A nanobody against a PPOX class F420-dependent enzyme

A glutamate stands out from a short helix of our target, a PPOX class F420-dependent enzyme. Its carboxylate can accept hydrogen bonds and pair with a positive charge, while its carbon stem offers a surface for packing. Nearby lie two arginines, a proline and the exposed edge of a strand.

The target sequence is: MNITKEAIEILEGENFASLATVNIDGSPQVSVVWIDYKDNHILINTAKDRIKTNNMERDPRVSISVTDAKNPYYQITFKGIVKNISESNADEHIHSLAKKYLNQDKYPISNKETRVIVSIKPMTFYVMK

The starting binder, a nanobody of 123 residues, is: EVQLVESGGGLVQPGGSLRLSCAASGFGFEYFEPSWVRQAPGKGLEWIGRIKADGTTYYNPSLKSLVTISRDNSKNTLYLQMNSLRAEDTATYYCARKRLILSVKPGPKNYYWGQGTTVTVSS

Predicted complex (target, then binder):
Amino acid sequence: MNITKEAIEILEGENFASLATVNIDGSPQVSVVWIDYKDNHILINTAKDRIKTNNMERDPRVSISVTDAKNPYYQITFKGIVKNISESNADEHIHSLAKKYLNQDKYPISNKETRVIVSIKPMTFYVMK
Amino acid sequence: EVQLVESGGGLVQPGGSLRLSCAASGFGFEYFEPSWVRQAPGKGLEWIGRIKADGTTYYNPSLKSLVTISRDNSKNTLYLQMNSLRAEDTATYYCARKRLILSVKPGPKNYYWGQGTTVTVSS
């Protein structure tokens, strides 16, 4: 999948994203997430045992809406497929997102959670300007 | 409650054919790329092949001429067709699905496994 430079710039910017996952009963679940883009994958950081994480393990279909922080009419919507959900480097990754979004070197990780990186392959996208 | 249940094993004569089935439940089968793996008595696991969501198959080169993997997404079922069976094909046959949530260590713990079905090739 080759996404455009504009789409990459939105994913790399300080823009909030809405992530939709599929609940066990087929109903939608949506949450606001921080995102990044690396190696042709959209990355989010979450924890094991969250509703969204369990949803994605069962059904890897997701949709992501990203709205430009300065122009609410500039949006990109992705359909994606989750390829893996990994503990590897996940603590470092959430710290990097805290730097990106909050200008803080560290995110306060709870000792009762295990962070994971969700790697999402974009399948299609739509840009609204 | 991801479940994988193999069936179709049994006793077959050399040169015979057998079709194994793997019934999947508790996950969106059509979006995953399950595998067949076998284990001969006293041996390690031997990967047979994998089928992608679009039906494309990848096989262990040493087994490619002996096996065909297919899927029926409407029935949530994975199939393994085996032909021209030989005594060395005697094994327990498993279907497996890779977990999306992975531990840091590679290995069998990163898969959901069925209980297996035993194939015995003997005259």
């Amino acid at each position: 999948m080759n996404i455009t430079k504009e789409a990459i710039e939105i994913l790399e910017g300080e823009n909030f994203a809405s992530l939709a996952t599929v609940n066990i009963d087929g109903s939608p679940q949506v949450s606001v997430v921080w995102i990044d883009y690396k190696d042709n994958h959209i990355l989010i950081n979450t924890a094991k045992d969250r509703i969204k994480t369990n949803n994605m393990e069962r059904d890897p279909r997701v949709s992501i809406s990203v709205t430009d922080a300065k122009n609410p009419y500039y949006q990109i919507t992705f359909k994606g497929i989750v390829k893996n959900i990994s503990e590897s480097n996940a603590d470092e990754h959430i710290h990097s997102l805290a730097k990106k979004y909050l200008n803080q070197d560290k995110y306060p990780i709870s000792n009762k959670e295990t962070r994971v990186i969700v790697s999402i392959k974009p399948m299609t996208f739509y840009v609204m300007k | 409650e991801v479940q994988l249940v193999e069936s179709g094993g049994g006793l077959v004569q050399p040169g015979g054919s057998l079709r194994l089935s793997c019934a999947a439940s508790g996950f969106g089968f059509e979006y995953f790329e399950p595998s067949w793996v076998r284990q001969a008595p006293g041996k390690g696991l031997e990967w047979i092949g994998r089928i992608k969501a679009d039906g494309t198959t990848y096989y262990n080169p040493s087994l490619k001429s002996l096996v065909t993997i297919s899927r029926d997404n409407s029935k949530n079922t994975l199939y393994l067709q085996m032909n021209s069976l030989r005594a060395e094909d005697t094994a327990t046959y498993y279907c497996a699905r890779k977990r999306l949530i992975l531990s840091v260590k590679p290995g069998p713990k990163n898969y959901y496994w069925g209980q297996g079905t035993t194939v015995t090739v003997s005259s």

All structures and outcomes here are computed predictions, untested by experiment. Residues are numbered sequentially along each chain, not by an antibody scheme.

At the start, that glutamate, target Glu57, meets the binder's CDR3 loop through Arg97, Tyr112 and the backbone of Leu100 and Ile101. Binder Leu100 and Leu102 also form backbone hydrogen bonds with target Ile85 on the strand. From CDR1, Phe27, Gly28, Tyr31 and Phe32 cover target Arg58, Pro60 and Arg61. Each round makes substitutions in the best design so far, which we call the template.

Round 1 places Y31R on the binder: predicted binding is down against the template. The tyrosine packs against target Pro60 and Arg61 and hydrogen bonds to the latter, whereas the arginine variant has no reliable pose. Losing the ring and putting a positive charge beside another may both hurt.

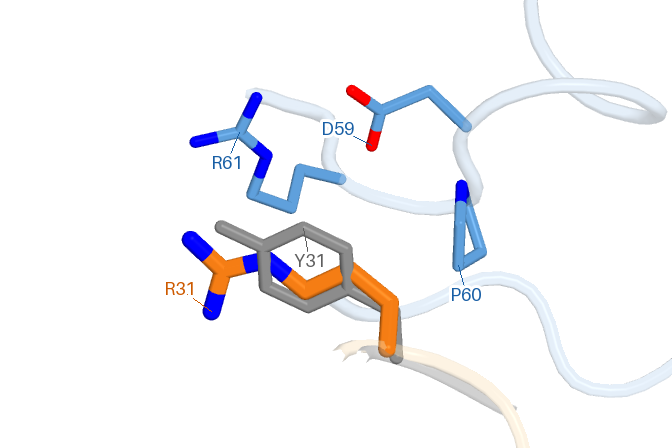
Y31R beside target Asp59, Pro60 and Arg61, with the old side chain in gray, the new one in orange and target residues in blue. These views use one predicted model apiece and draw its polar contacts as dashes; some don't hold up in repeat predictions, and the text doesn't count them.

In round 2, F27V and Y31N probably leave the binder holding less tightly, according to the prediction. Two rings that rest on target Arg58, Pro60 and Arg61 give way to smaller side chains, and the binder's placement becomes uncertain. Lost packing is a plausible cause, though we cannot divide it between the positions.

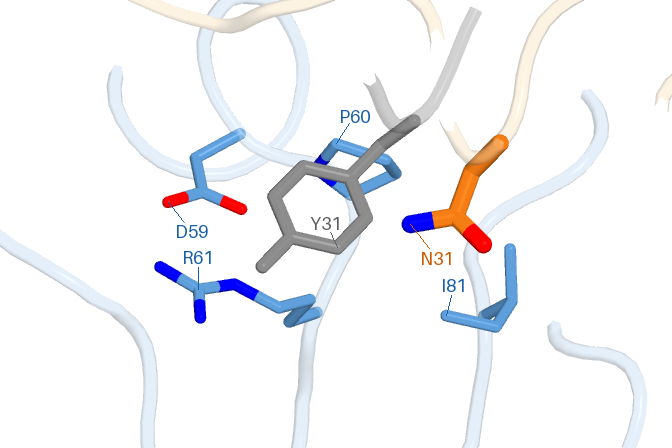
Y31N with target Asp59, Pro60, Arg61 and Ile81.

Round 3 pairs G26D with L100F and basically pushes predicted binding far downward. Binder Gly26 only grazes target Arg58, while Leu100 fits among target Glu57, Val82 and Ile85. No dependable complex emerges. The phenyl ring may be too bulky, or the aspartate may disturb CDR1.

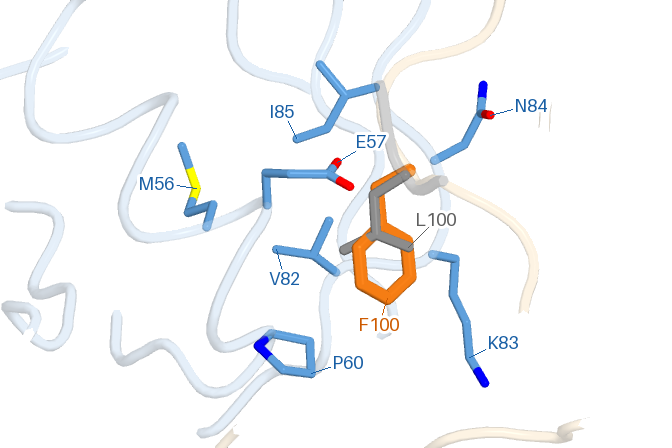
L100F among target Glu57, Val82, Ile85 and their neighbours.

Round 4 puts I101V and Y112K on the binder: computed binding is sharply down. In the template, Ile101 lies against target Thr53, Glu57 and Ile85, and Tyr112 packs and hydrogen bonds with that same glutamate. The variant cannot be placed with confidence, so a new positive charge apparently does not make up for what is removed.

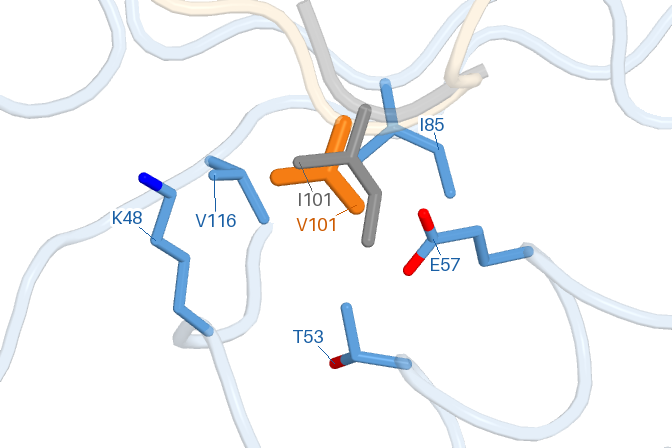
I101V with target Lys48, Thr53, Glu57, Ile85 and Val116.

In round 5, K98R is predicted to leave the binder gripping more tightly. The lysine has no lasting contact, but the arginine hydrogen bonds to target Asn84 and to the backbone of target Lys83. Since the charge is unchanged, the gain probably comes from the reach and multiple donors of the guanidinium group. Arg98 enters the template.

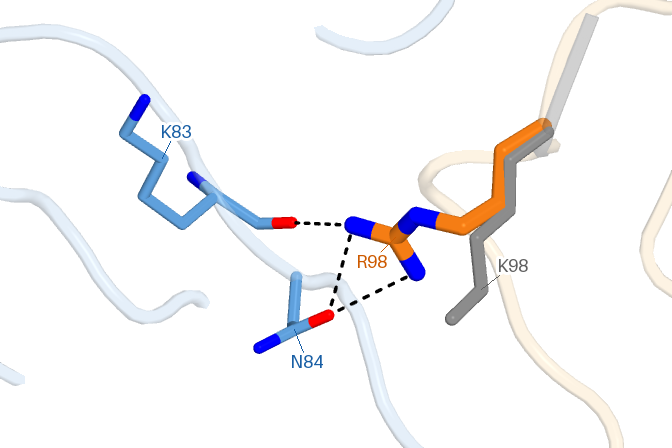
K98R beside target Lys83 and Asn84.

Round 6, with F32M and R97Y, drives modelled binding steeply downward. Binder Phe32 covers target Arg58 and Pro60, and binder Arg97 holds target Glu57 by a salt bridge and a hydrogen bond to its backbone. No convincing pose remains. Tyrosine cannot supply the charge and methionine lacks the flat ring, so either could be responsible.

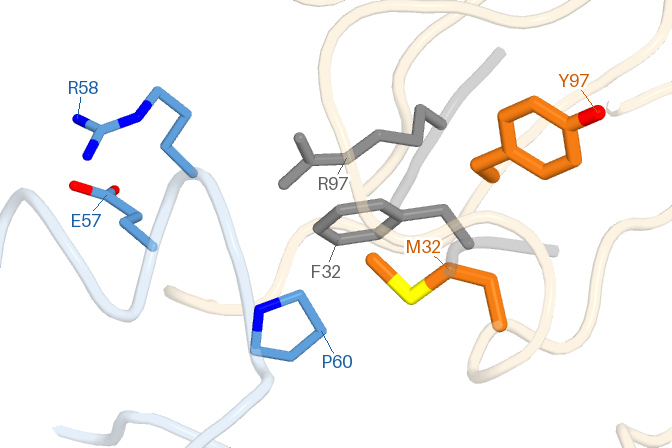
F32M and R97Y with target Glu57, Arg58 and Pro60.

Round 7 tries F27A and R97K: predicted binding is far below the template's. The alanine loses the ring's packing on target Arg58, and the lysine hardly reaches target Glu57. CDR1 shifts too: Gly28 loses its backbone bond to target Arg58, and Tyr31 gives up packing on target Pro60 and its bond to Arg61 while gaining contact with target Ile81. Charge alone may be insufficient at position 97, although the missing ring confounds that reading.

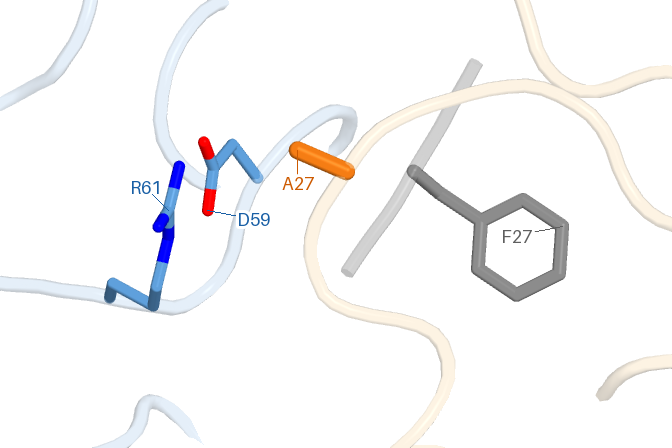
F27A near target Asp59 and Arg61, with the old binder laid onto the new pose.

In round 8, I101V alone probably leaves the modelled binder attached less tightly. Valine keeps the backbone bond to target Glu57 and still touches Glu57 and Ile85, but trades target Thr53 for Lys48. Binder Arg98 also loses its bond to target Lys83. The extra carbon of isoleucine seems to help fill the space against the helix.

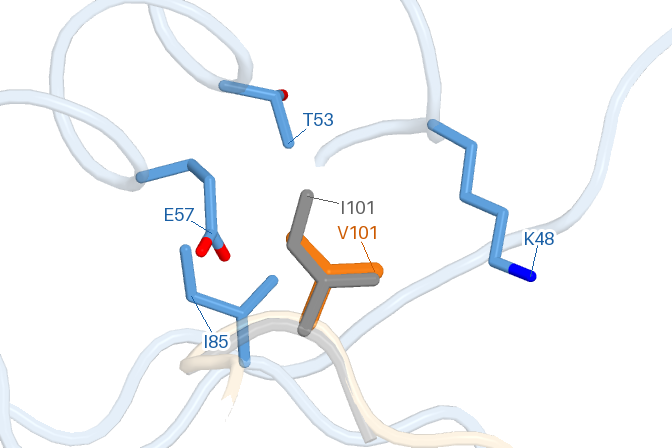
I101V with target Lys48, Thr53, Glu57 and Ile85.

Round 9 combines R98K and V104K, which basically sends predicted binding far downward. The first removes the arginine that bonds to target Lys83 and Asn84, and the second replaces a valine with no stable contact. Undoing round 5 plausibly contributes, but without a trustworthy pose the size of the drop is unexplained.

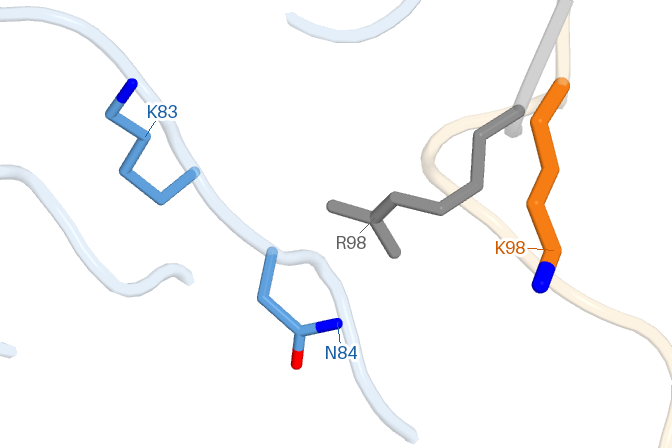
R98K beside target Lys83 and Asn84.

Round 10 places P34M and V104K on the binder: computed binding is up. Unlike the valine, Lys104 packs against target Glu87, a favourable pairing of charges, though no salt bridge is seen. Binder position 34 makes no steady contact before or after, so any effect there is probably indirect. Given round 9, Lys104 is no guarantee of a gain, and neither substitution earns the credit alone. Both join the template.

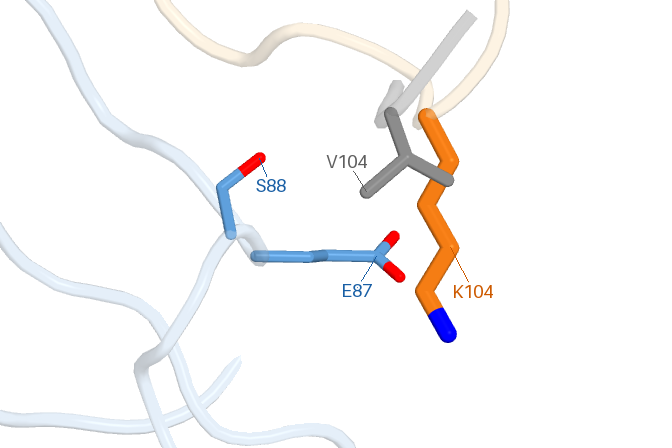
V104K near target Glu87 and Ser88.

In round 11, L102V and P106S are expected to leave the binder holding about as tightly. Val102 keeps the backbone bond to target Ile85, an interaction that needs no particular side chain, and adds packing on target Ser86. Binder Ser106, like the proline, stays out of steady contact, while Lys104 loses its hold on target Glu87. Gain and loss may cancel, and the template is unchanged.

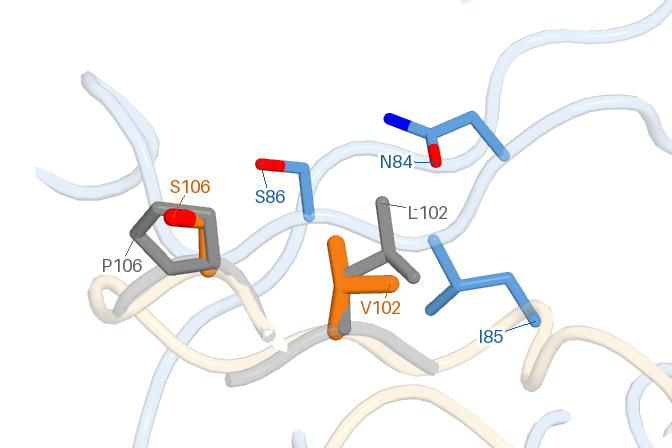
L102V and P106S with target Asn84, Ile85 and Ser86.

Round 12 brings G28A and K109G, which push predicted binding upward. Ala28 preserves the backbone bond to target Arg58 and adds packing against target Asp59. Binder position 109 has no regular partner in either form. The added methyl group is the visible explanation, but an effect of glycine on the shape of CDR3 cannot be excluded. Both are carried forward.

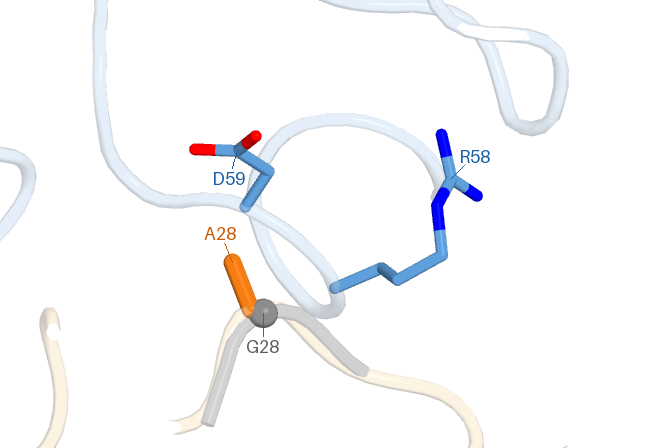
G28A beside target Arg58 and Asp59.

Round 13 puts F27Y on the binder: modelled binding is flat against the template. Either ring lies on target Arg58, as aromatic faces often do on arginine, and the hydroxyl adds no contact. The template keeps Phe27.

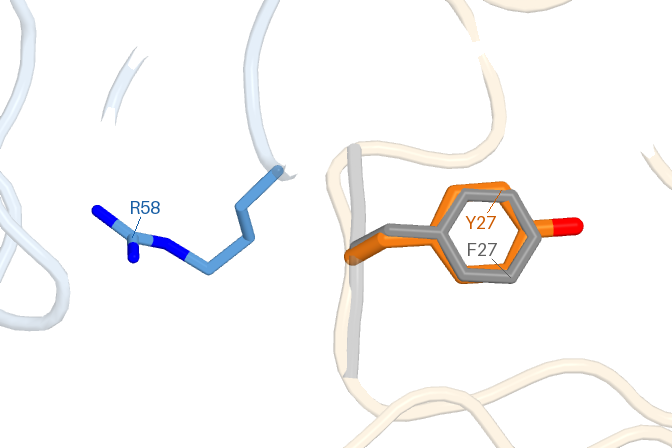
F27Y beside target Arg58.

In round 14, I101D and Y112E probably leave the binder holding far less tightly, by prediction. Asp101 forms a salt bridge with target Lys48, but loses the packing on target Thr53 and sits close to the like charge of Glu57. Binder Glu112 keeps none of the tyrosine's contacts. Binder Arg98, Leu100 and Lys104 also lose interactions with target Asn84, Glu57 and Glu87, respectively. One new salt bridge seems a poor exchange for disrupting the glutamate's surroundings.

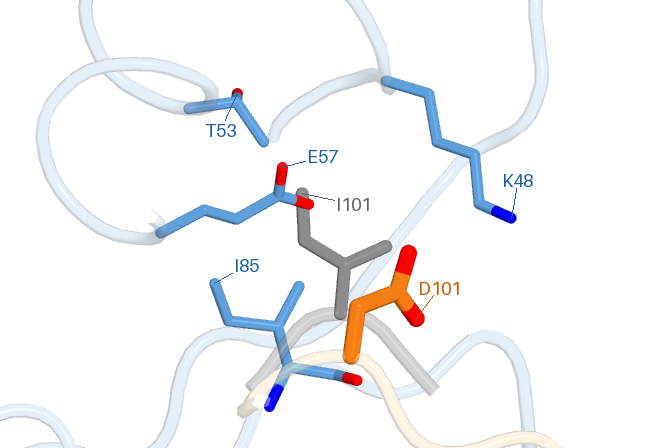
I101D with target Lys48, Thr53, Glu57 and Ile85.

Round 15, with R98S and L100I, basically pushes computed binding a long way down. In this template Arg98 bonds only to target Asn84, and the short serine loses that link. Ile100 retains the backbone bonds but packs against target Asn84 in place of Val82. Both the lost hydrogen bond and the altered branching could matter.

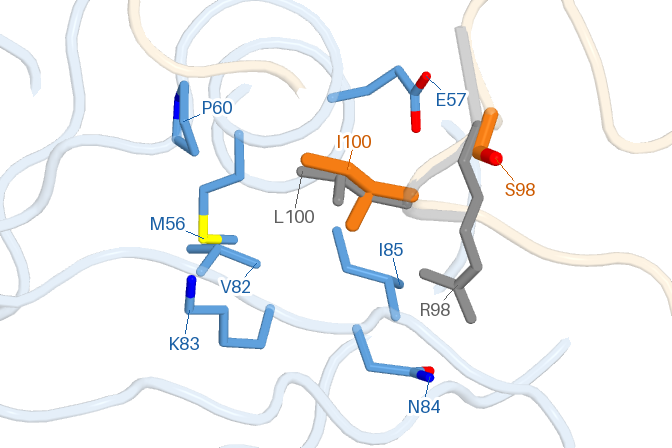
L100I and R98S with target Glu57, Val82, Asn84, Ile85 and nearby residues.

Round 16 sets L100N and I101T on the binder: predicted binding is down heavily. The original pair lays nonpolar surface across target Thr53, Glu57, Val82 and Ile85, and the polar pair yields no credible pose. Asparagine and threonine probably cost more to strip of water and return less in packing.

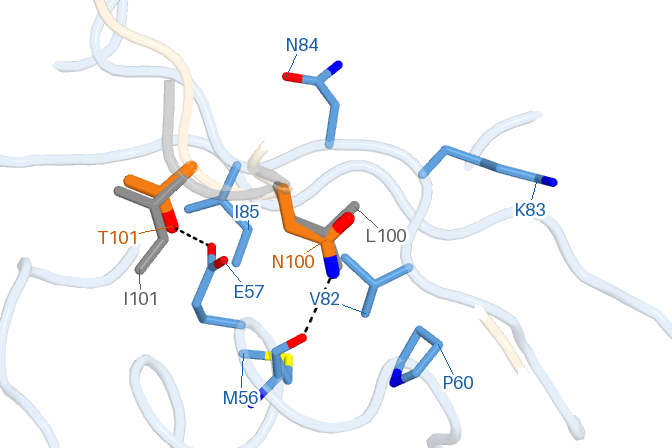
L100N and I101T among target Glu57, Val82, Ile85 and their neighbours.

In round 17, L100R is predicted to leave the binder bound much less tightly. The arginine keeps leucine's contacts, adds packing on target Pro60 and hydrogen bonds to the backbone of target Val82. Elsewhere, binder Tyr31 gains contact with target Ile81 but loses its bond to Arg61, binder Arg97 loses its bond to the backbone of target Glu57, and binder Arg98 releases target Asn84. A long, charged residue apparently gains local contacts at its neighbours' expense.

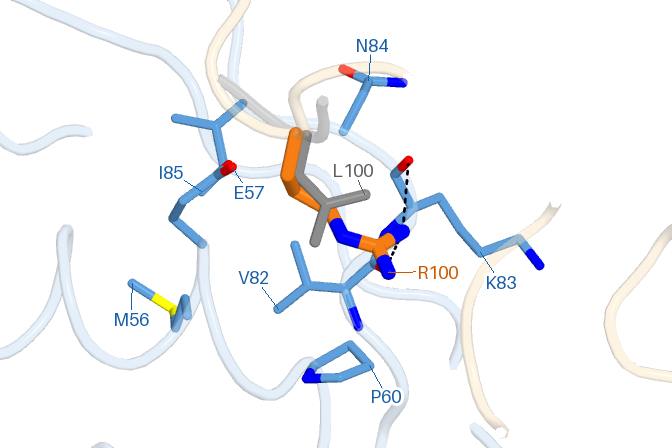
L100R with target Glu57, Pro60, Val82, Ile85 and surrounding residues.

The best design overall is the template from round 12, carrying G28A, P34M, K98R, V104K and K109G. Its predicted binding ranks far above that of the start, and its interface is modelled with confidence.

Its sequence is: EVQLVESGGGLVQPGGSLRLSCAASGFAFEYFEMSWVRQAPGKGLEWIGRIKADGTTYYNPSLKSLVTISRDNSKNTLYLQMNSLRAEDTATYYCARRRLILSKKPGPGNYYWGQGTTVTVSS

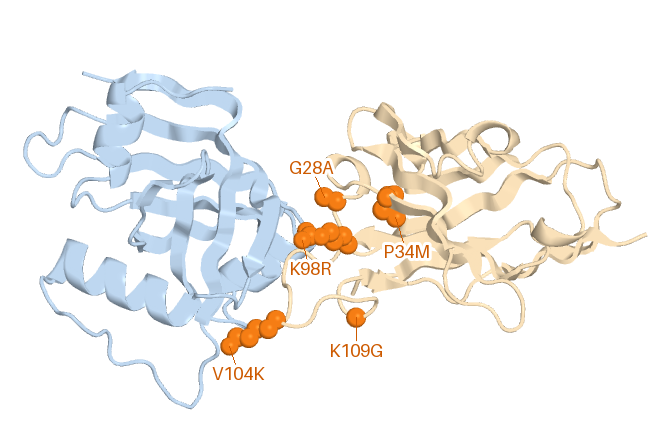
The whole final complex, with the target in pale blue, the binder in pale orange and side chains that differ from the start as orange spheres.

For this target, the predictions favor a binder that surrounds target Glu57, using Arg97 for a salt bridge and Tyr112 and the CDR3 backbone for hydrogen bonds. Those two side chains are only ever changed alongside others, so their individual weight is inferred. Single substitutions give firmer support to binder Leu100 and Ile101 as closely fitted nonpolar residues, and to Arg98 as a donor reaching target Asn84. Binder positions 100 and 102 pair with the backbone of target Ile85, and valine appears tolerated at 102.

In the binder's CDR1, the predictions favor aromatic rings over target Arg58, Pro60 and Arg61: phenylalanine or tyrosine at 27, tyrosine at 31 and probably phenylalanine at 32. At the rim, binder Ala28 is favored together with Gly109, and Lys104 together with Met34. The predictions argue against acidic residues near target Glu57, against giving up the CDR1 rings, and against making binder positions 100 and 101 smaller, bulkier or more polar, even when the replacement makes new contacts of its own.